The target is small ribosomal subunit protein bS6 from Spirochaetota.

Target sequence: MSVIVKILSAARPSAVRQKFQREEVDVTNYELIVILRINDSLESNKEKARSILQKYGVTFNSEDHWGTRRLAYMIDGEKDGCYLNWNIQAPPDAVQKVITEYRLNGDILRYLFVKVKKKKVA

Starting nanobody, numbered sequentially along the chain: QVQLVESGGGLVQPGGSLRLSCAASGSISYIVAMGWYRQAPGEQRESVASMWADDSTDYADSVKGRFTISRDNAKNTVALQMNSLKPEDTAVYYCHALVLRSGQLQSYWGQGTQVTVSS

Computed backbone of the complex, before any changes:
């Protein structure tokens, strides 16, 4: 936890100032759909896609692997694909950095970030 | 819910061109892809062209180089420009949208528009 917390605290009175930095909230919530090519690298590509998100500070609210499904449209000649559905929180600029890396992997067929409502509610 | 309205079908001679348009309305902020299918008499419905929310496109091999899918004037409208039409392109063309909603992908279809390529 390389905590940002560090030090300090007259915890009580206005503990507001103590290390509450970690709550600063510059994150945005997304539902992320990733569609992967079905091939021998499928499991490693799932892990690569996930690791790239973590590299840029993205955290996961949930991770669903929908598995192999027939694509509504053929993508790069593929009739089926493996779907991942991830609910995530992403800091500023993380999405663009992730997209830049996802584009380099030809086995990541699609990656769609859909903003969702505010995190604090429910 | 998404409603799709197509236009632009008709009768054309071989080698001619038509442009189909499809306007989506309703809960359009969750459309992740739109595209076109077609169905000729006695055949199964087949995918023709698609455009995803990131502007990526895909085409059936039989139409590559002749058909172009694009976004028209607004992001919630797609068009299919069909050039060098052949009798084999004769079919009812359907607009389709793939919508993401609460962790599920759902399909919505237009009513279909007839394209006939005949001398």
């Amino acid at each position: 936890m390389s905590v940002i917390v560090k030090i300090l605290s007259a915890a009580r009175p206005s503990a507001v100032r103590q290390k509450f930095q970690r709550e600063e909230v510059d994150v945005t919530n997304y539902e992320l759909i990733v569609i992967l090519r079905i091939n021998d690298s499928l499991e490693s590509n799932k892990e690569k896609a996930r690791s790239i998100l973590q590299k840029y500070g993205v955290t996961f609210n949930s991770e669903d692997h929908w598995g192999t499904r027939r694509l509504a449209y053929m993508i790069d000649g593929e009739k089926d694909g493996c779907y991942l559905n991830w609910n995530i929180q992403a800091p500023p600029d993380a999405v663009q950095k992730v997209i830049t890396e996802y584009r380099l992997n030809g086995d990541i067929l699609r990656y769609l970030f859909v903003k969702v409502k505010k995190k604090k509610v429910a | 819910q998404v409603q799709l309205v197509e236009s632009g079908g008709g009768l054309v001679q071989p080698g001619g061109s038509l442009r189909l348009s499809c306007a989506a309305s309703g809960s359009i902020s969750y459309i992740v892809a739109m595209g076109w299918y077609r169905q000729a008499p006695g055949e199964q419905r087949e995918s023709v062209a698609s455009m995803w929310a990131d502007d990526s496109t895909d085409y059936a091999d039989s139409v590559k180089g002749r058909f172009t899918i694009s976004r028209d004037n607004a992001k919630n409208t797609v068009a299919l420009q069909m050039n060098s039409l052949k009798p084999e392109d004769t079919a009812v063309y359907y607009c389709h949208a793939l919508v993401l909603r609460s962790g599920q992908l759902q399909s919505y279809w237009g009513q279909g528009t007839q394209v006939t390529v005949s001398s």

The structures here are computed rather than measured, so read every effect on binding as a prediction.

Is Val32Phe + Asp58Val + His96Leu worth making in the binder? Val32 in CDR1 grazes target Leu112. Asp58 in CDR2 forms a salt bridge with target Arg110 and hydrogen bonds to the backbone of target Asp76. His96 in CDR3 packs against target Tyr73 and hydrogen bonds to it.

Probably not: binding is predicted to fall sharply, and no reliable pose emerges. Valine and leucine cannot make polar side-chain bonds, which may explain the loss, though the mutations cannot be judged separately.

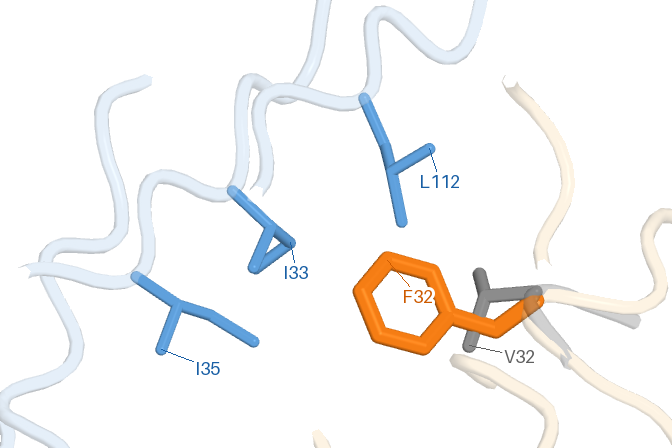
Val32Phe laid onto the earlier pose near target Ile33, Ile35 and Leu112, with the old side chain gray, the new one orange and target residues blue. Dashes in these pictures mark polar contacts in a single prediction; the text counts only contacts that most of the models share.

Does Ser50Lys + Asp58His + Leu100Lys leave predicted binding better or worse than in the best design so far? The binder's Ser50 in CDR2 rests against target Tyr73, Asp58 pairs with target Arg110, and Leu100 in CDR3 lies on target Glu31, Ile33 and Val114.

Much worse, by prediction, and the binder's placement becomes uncertain. Plausible causes are the missing negative charge at 58 and the cost of burying lysines against largely nonpolar surfaces.

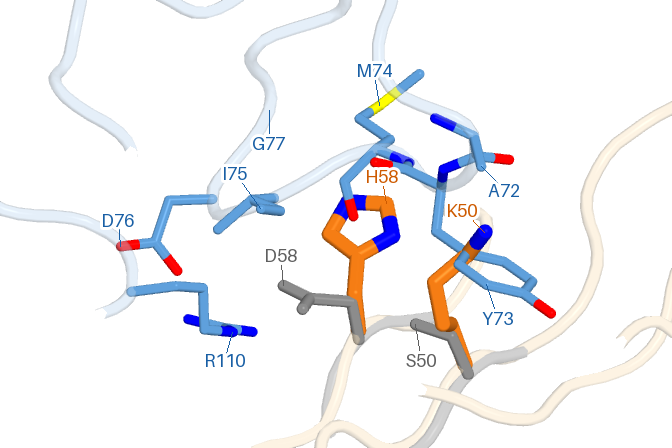
Asp58His and Ser50Lys laid onto the earlier pose near target Tyr73, Asp76 and Arg110.

If we make Ser56Arg + Asp58Tyr + Leu105Asp, do we lose affinity? The binder's Ser56 in CDR2 brushes target Arg110, the salt-bridge partner of Asp58. Leu105 in CDR3 sits against target Trp66 and Tyr83.

Yes, predicted affinity drops steeply, with no dependable model of the complex. The candidate gives up the salt bridge and offers a charge to aromatic rings, and either could be costly.

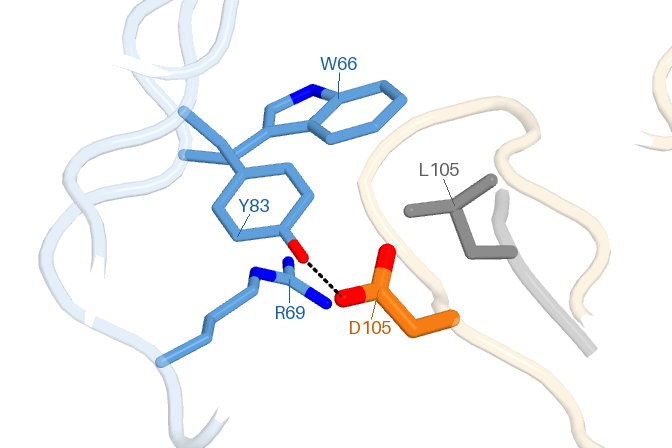
Leu105Asp with target Trp66, Arg69 and Tyr83.

Would Leu105Thr alone compromise the binder's hold? This mutation concerns only the leucine resting on target Trp66 and Tyr83.

Yes, the predicted hold is far weaker, and the binder finds no convincing position. Threonine is shorter and more polar, so it probably cannot cover those rings as leucine does.

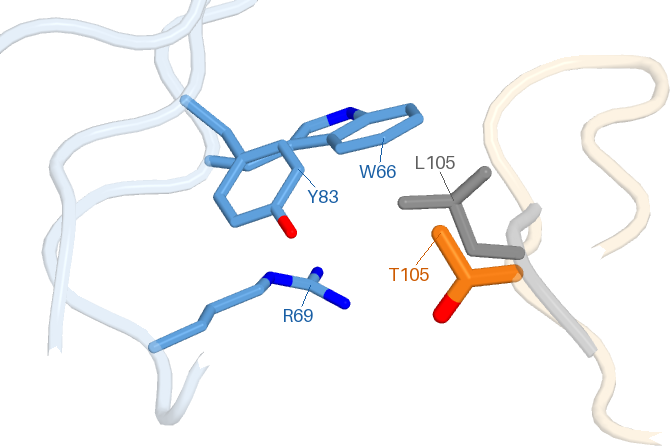
Leu105Thr laid onto the earlier pose beside target Trp66, Arg69 and Tyr83.

Does Trp52Ala make the binder stickier? Trp52 in CDR2 spreads across target Ile35, Ile75, Arg110 and Leu112.

No, it is predicted to be far less sticky, without a trustworthy pose. Alanine's methyl group cannot replace a broad indole ring, so the loss likely reflects hydrophobic surface left uncovered.

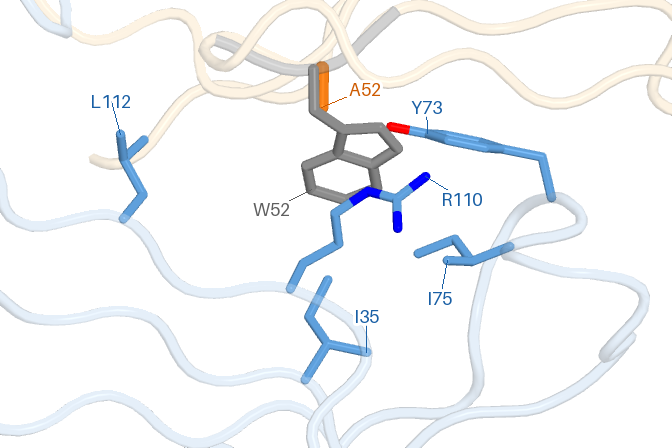
Trp52Ala with target Ile35, Tyr73, Ile75, Arg110 and Leu112.

Does Gly35Gln + Asp54Phe + Gln104Glu weaken or strengthen binding? The binder's Gly35 in CDR1 makes a backbone hydrogen bond with target Tyr73. Asp54 in CDR2 lightly touches target Leu112, and Gln104 in CDR3 skims target Trp66.

It greatly weakens predicted binding and leaves the arrangement unresolved. A side chain at 35 may crowd Tyr73, although the other mutations could contribute.

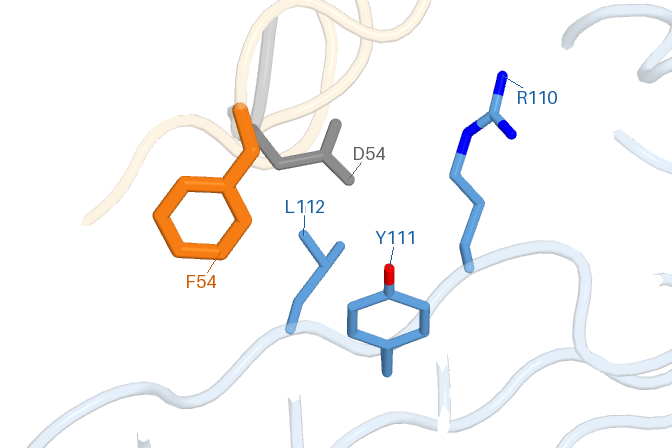
Asp54Phe laid onto the earlier pose near target Arg110, Tyr111 and Leu112.

Would Asp58Arg + His96Leu + Leu100His be worthwhile? At present the binder's Asp58 pairs with target Arg110, His96 bonds to target Tyr73, and Leu100 covers target Glu31, Ile33 and Val114.

Probably not, since a large fall in binding is predicted and no pose is credible. Arginine at 58 could turn attraction into repulsion, while the other mutations alter bonding at Tyr73 and add polarity to a hydrophobic contact.

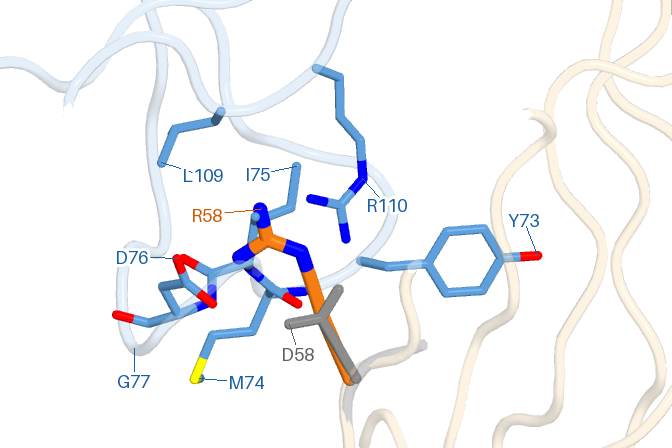
Asp58Arg laid onto the earlier pose near target Ile75, Asp76 and Arg110.

Is predicted binding better or worse with Tyr30Phe + Ala33Pro + Ser56Tyr? In the binder's CDR1, Tyr30 leans on target Val114 and Ala33 on target Tyr73. Ser56 just reaches target Arg110.

Worse, the prediction says, with the docking in doubt. Proline could distort the backbone beside Tyr73, but nothing here separates its effect from the others.

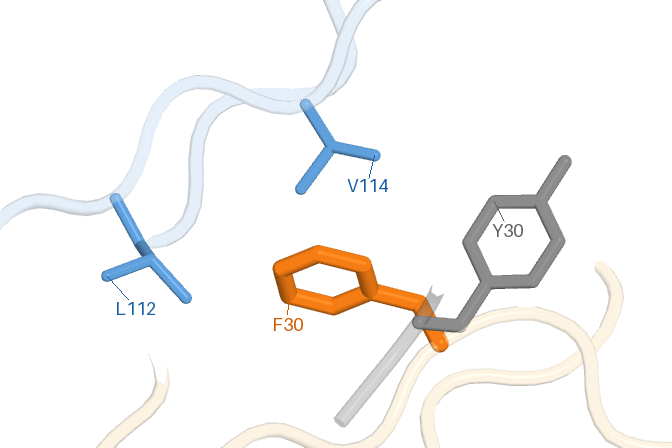
Tyr30Phe with target Leu112 and Val114.

Do we lose affinity with Gly35Lys + Asp54Asn + Leu105Phe? The binder's Gly35 bonds through its backbone to target Tyr73, Asp54 grazes target Leu112, and Leu105 meets target Trp66 and Tyr83.

Yes, computed affinity falls heavily, and the complex cannot be modeled with confidence. Lysine, like glutamine, may be too large for position 35. Phenylalanine keeps 105 hydrophobic, though its shape might fit less well than leucine's.

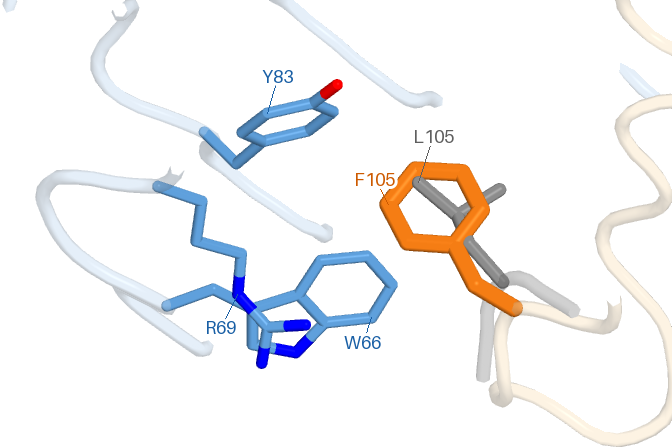
Leu105Phe laid onto the earlier pose beside target Trp66, Arg69 and Tyr83.

Is Ser56Lys + His96Tyr + Ser102Val likely to compromise the hold? The binder's Ser56 sits at the edge of target Arg110, His96 packs and bonds with target Tyr73, and Ser102 in CDR3 has no lasting contact.

Yes, a looser hold is expected, and the pose is unreliable. Every candidate replacing His96 has lost ground, suggesting that its compact polar ring suits Tyr73, but each carried other mutations.

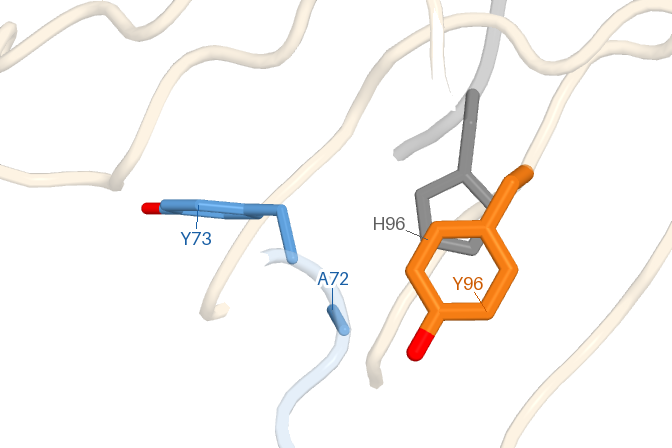
His96Tyr with target Ala72 and Tyr73.

Does Ser56Arg by itself make the binder stickier? The serine has only a glancing contact with target Arg110.

Yes, it is predicted to be stickier, and this becomes the best design so far. The arginine packs against target Arg110 and Tyr111. It brings like charges close together, but the added packing apparently outweighs the repulsion. The earlier loss with Ser56Arg therefore probably came from Asp58Tyr, Leu105Asp or both.

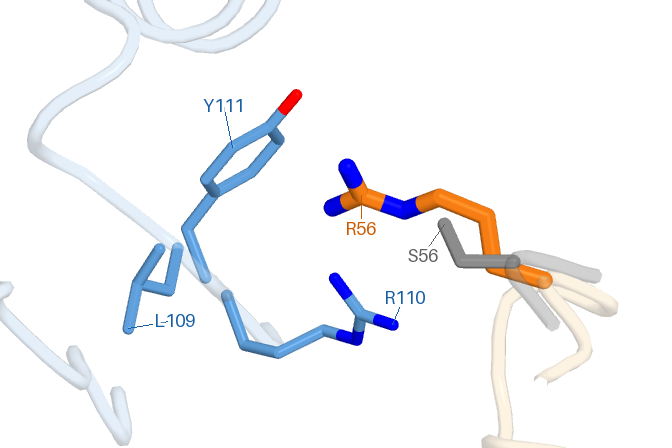
Ser56Arg with target Leu109, Arg110 and Tyr111.

With Arg56 in place, does Val32Ala weaken or strengthen binding? The binder's Val32 now packs against target Leu112.

Neither: predicted binding is about steady, and the mutation is set aside. Alanine only grazes Leu112, and the binder's Asp54 also stops packing there, so these contacts seem to contribute little.

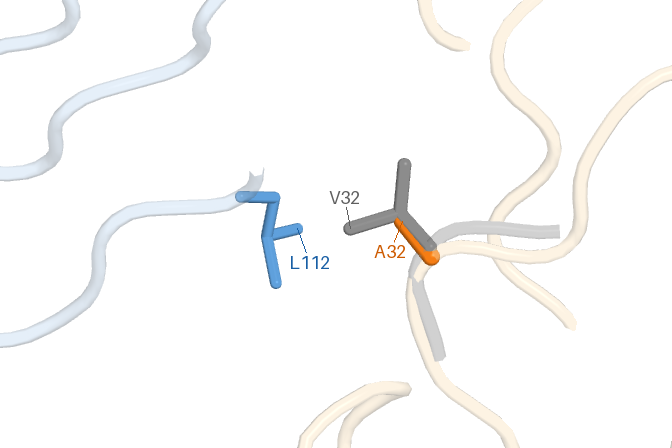
Val32Ala with target Leu112.

How about Tyr30Ser + Leu100Phe + Gly103Ser: is it worth making? The binder's Tyr30 rests on target Val114, Leu100 covers target Glu31, Ile33 and Val114, and Gly103 in CDR3 brushes target Glu31 and Trp66.

Probably not, as binding is predicted to be far weaker. The pose shifts: Phe100 keeps Glu31 and Ile33 but trades Val114 for target Asn85, with which Ser103 makes a backbone hydrogen bond. Ser30 scarcely reaches Val114, and the binder's Leu105 comes off target Trp66. The bulkier ring at 100 may be displacing CDR3.

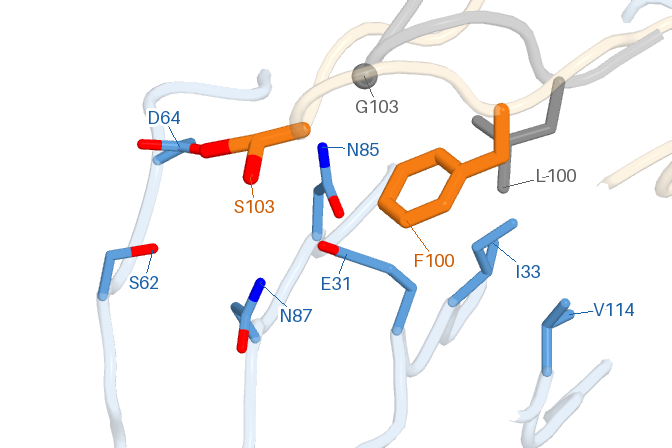
Leu100Phe and Gly103Ser with target Glu31, Ile33, Asn85 and Val114.

Is Val32Ala + Gly103Ser + Ser107Asp predicted to bind better or worse than the best design so far? The binder's Val32 packs on target Leu112, Gly103 skims target Glu31 and Trp66, and Ser107 in CDR3 makes no steady contact.

Better, by prediction, and all three mutations are carried forward. Ser103 hydrogen bonds to Glu31, Asp107 grazes target Ala72, and packing on Leu112 by binder positions 32 and 54 fades again. Since Val32Ala alone was neutral, the gain likely involves the CDR3 mutations, perhaps through the serine hydroxyl meeting the glutamate.

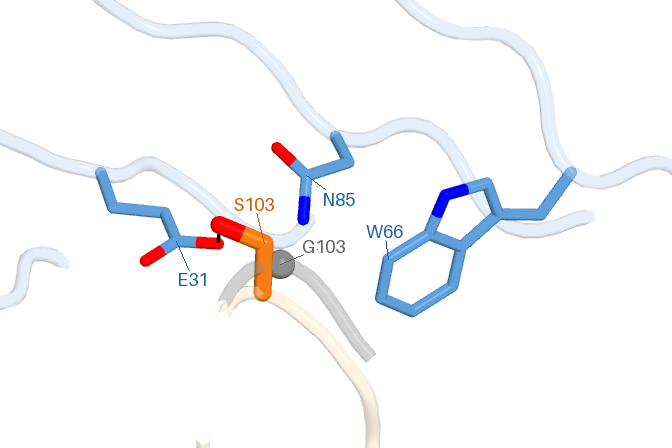
Gly103Ser with target Glu31, Trp66 and Asn85.

If we add Tyr30Ser + Arg101Glu + Gln106Val, do we lose affinity? The binder's Tyr30 lies against target Val114, while Arg101 and Gln106 in CDR3 have no persistent contacts.

No, predicted affinity rises, and the mutations are kept. Ser30 lightly touches target Leu112 and Val114, while Glu101 and Val106 still make no steady contact. Elsewhere, binder Asp54 gains a salt bridge with target Arg103, Arg56 packs on that same arginine, and framework Ser47 meets target Tyr73. Binder Trp52 loses its packing on Leu112, and His96 its backbone hydrogen bond with Tyr73. A subtle repositioning may be responsible, but the mutated residues' own contacts do not explain the gain.

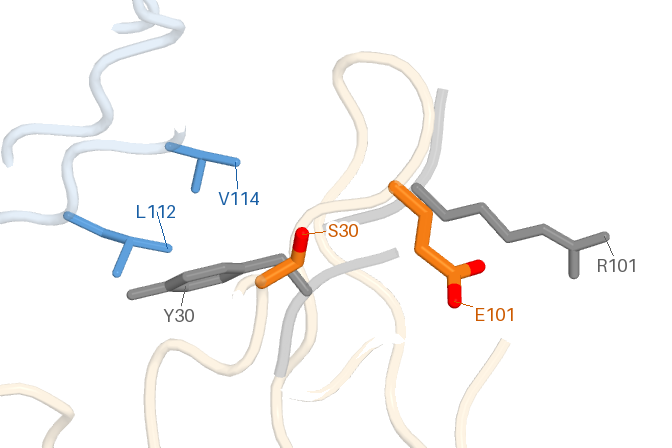
Tyr30Ser and Arg101Glu, with target Leu112 and Val114 drawn.

This candidate is the best overall, with a confidently modeled interface and far better predicted binding than the start. It carries Tyr30Ser + Val32Ala + Ser56Arg + Arg101Glu + Gly103Ser + Gln106Val + Ser107Asp.

Final sequence: QVQLVESGGGLVQPGGSLRLSCAASGSISSIAAMGWYRQAPGEQRESVASMWADDRTDYADSVKGRFTISRDNAKNTVALQMNSLKPEDTAVYYCHALVLESSQLVDYWGQGTQVTVSS

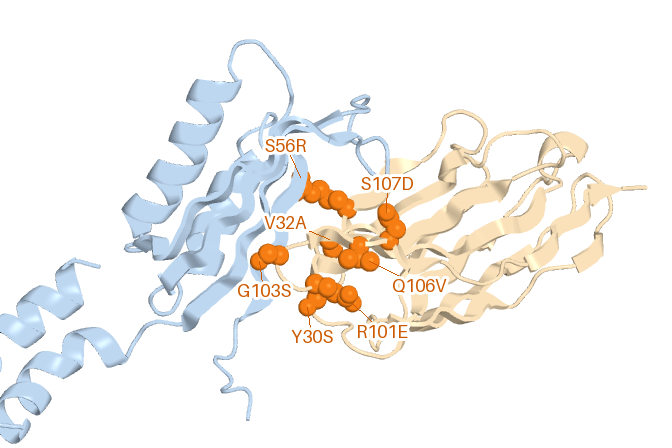
The whole final complex, with the target pale blue, the binder pale orange and side chains that differ from the start as orange spheres.

The predictions favor a binder that covers this target's hydrophobic surface with well-fitted side chains. The clearest evidence, from single mutations, supports the broad Trp52 over target Ile35, Ile75 and Arg110, and Leu105 against target Trp66 and Tyr83. Leucine also appears preferred at binder position 100, over target Ile33 and Val114. Target Tyr73 is surrounded by the binder's Ala33, Gly35, Tyr37, Ser47, Ser50 and His96, where combined mutations suggest keeping small residues small and preserving hydrogen bonds.

Around these contacts, the predictions favor acidic residues at binder positions 58 and 54, facing target Arg110 and Arg103, an arginine at 56 to pack along those arginines, and probably a small hydrogen-bond donor at 103 for target Glu31. Binder positions 30 and 32 tolerate smaller residues. The changes to avoid are shrinking Trp52, making Leu105 polar and, less certainly, replacing Asp58 or Leu100 or crowding target Tyr73.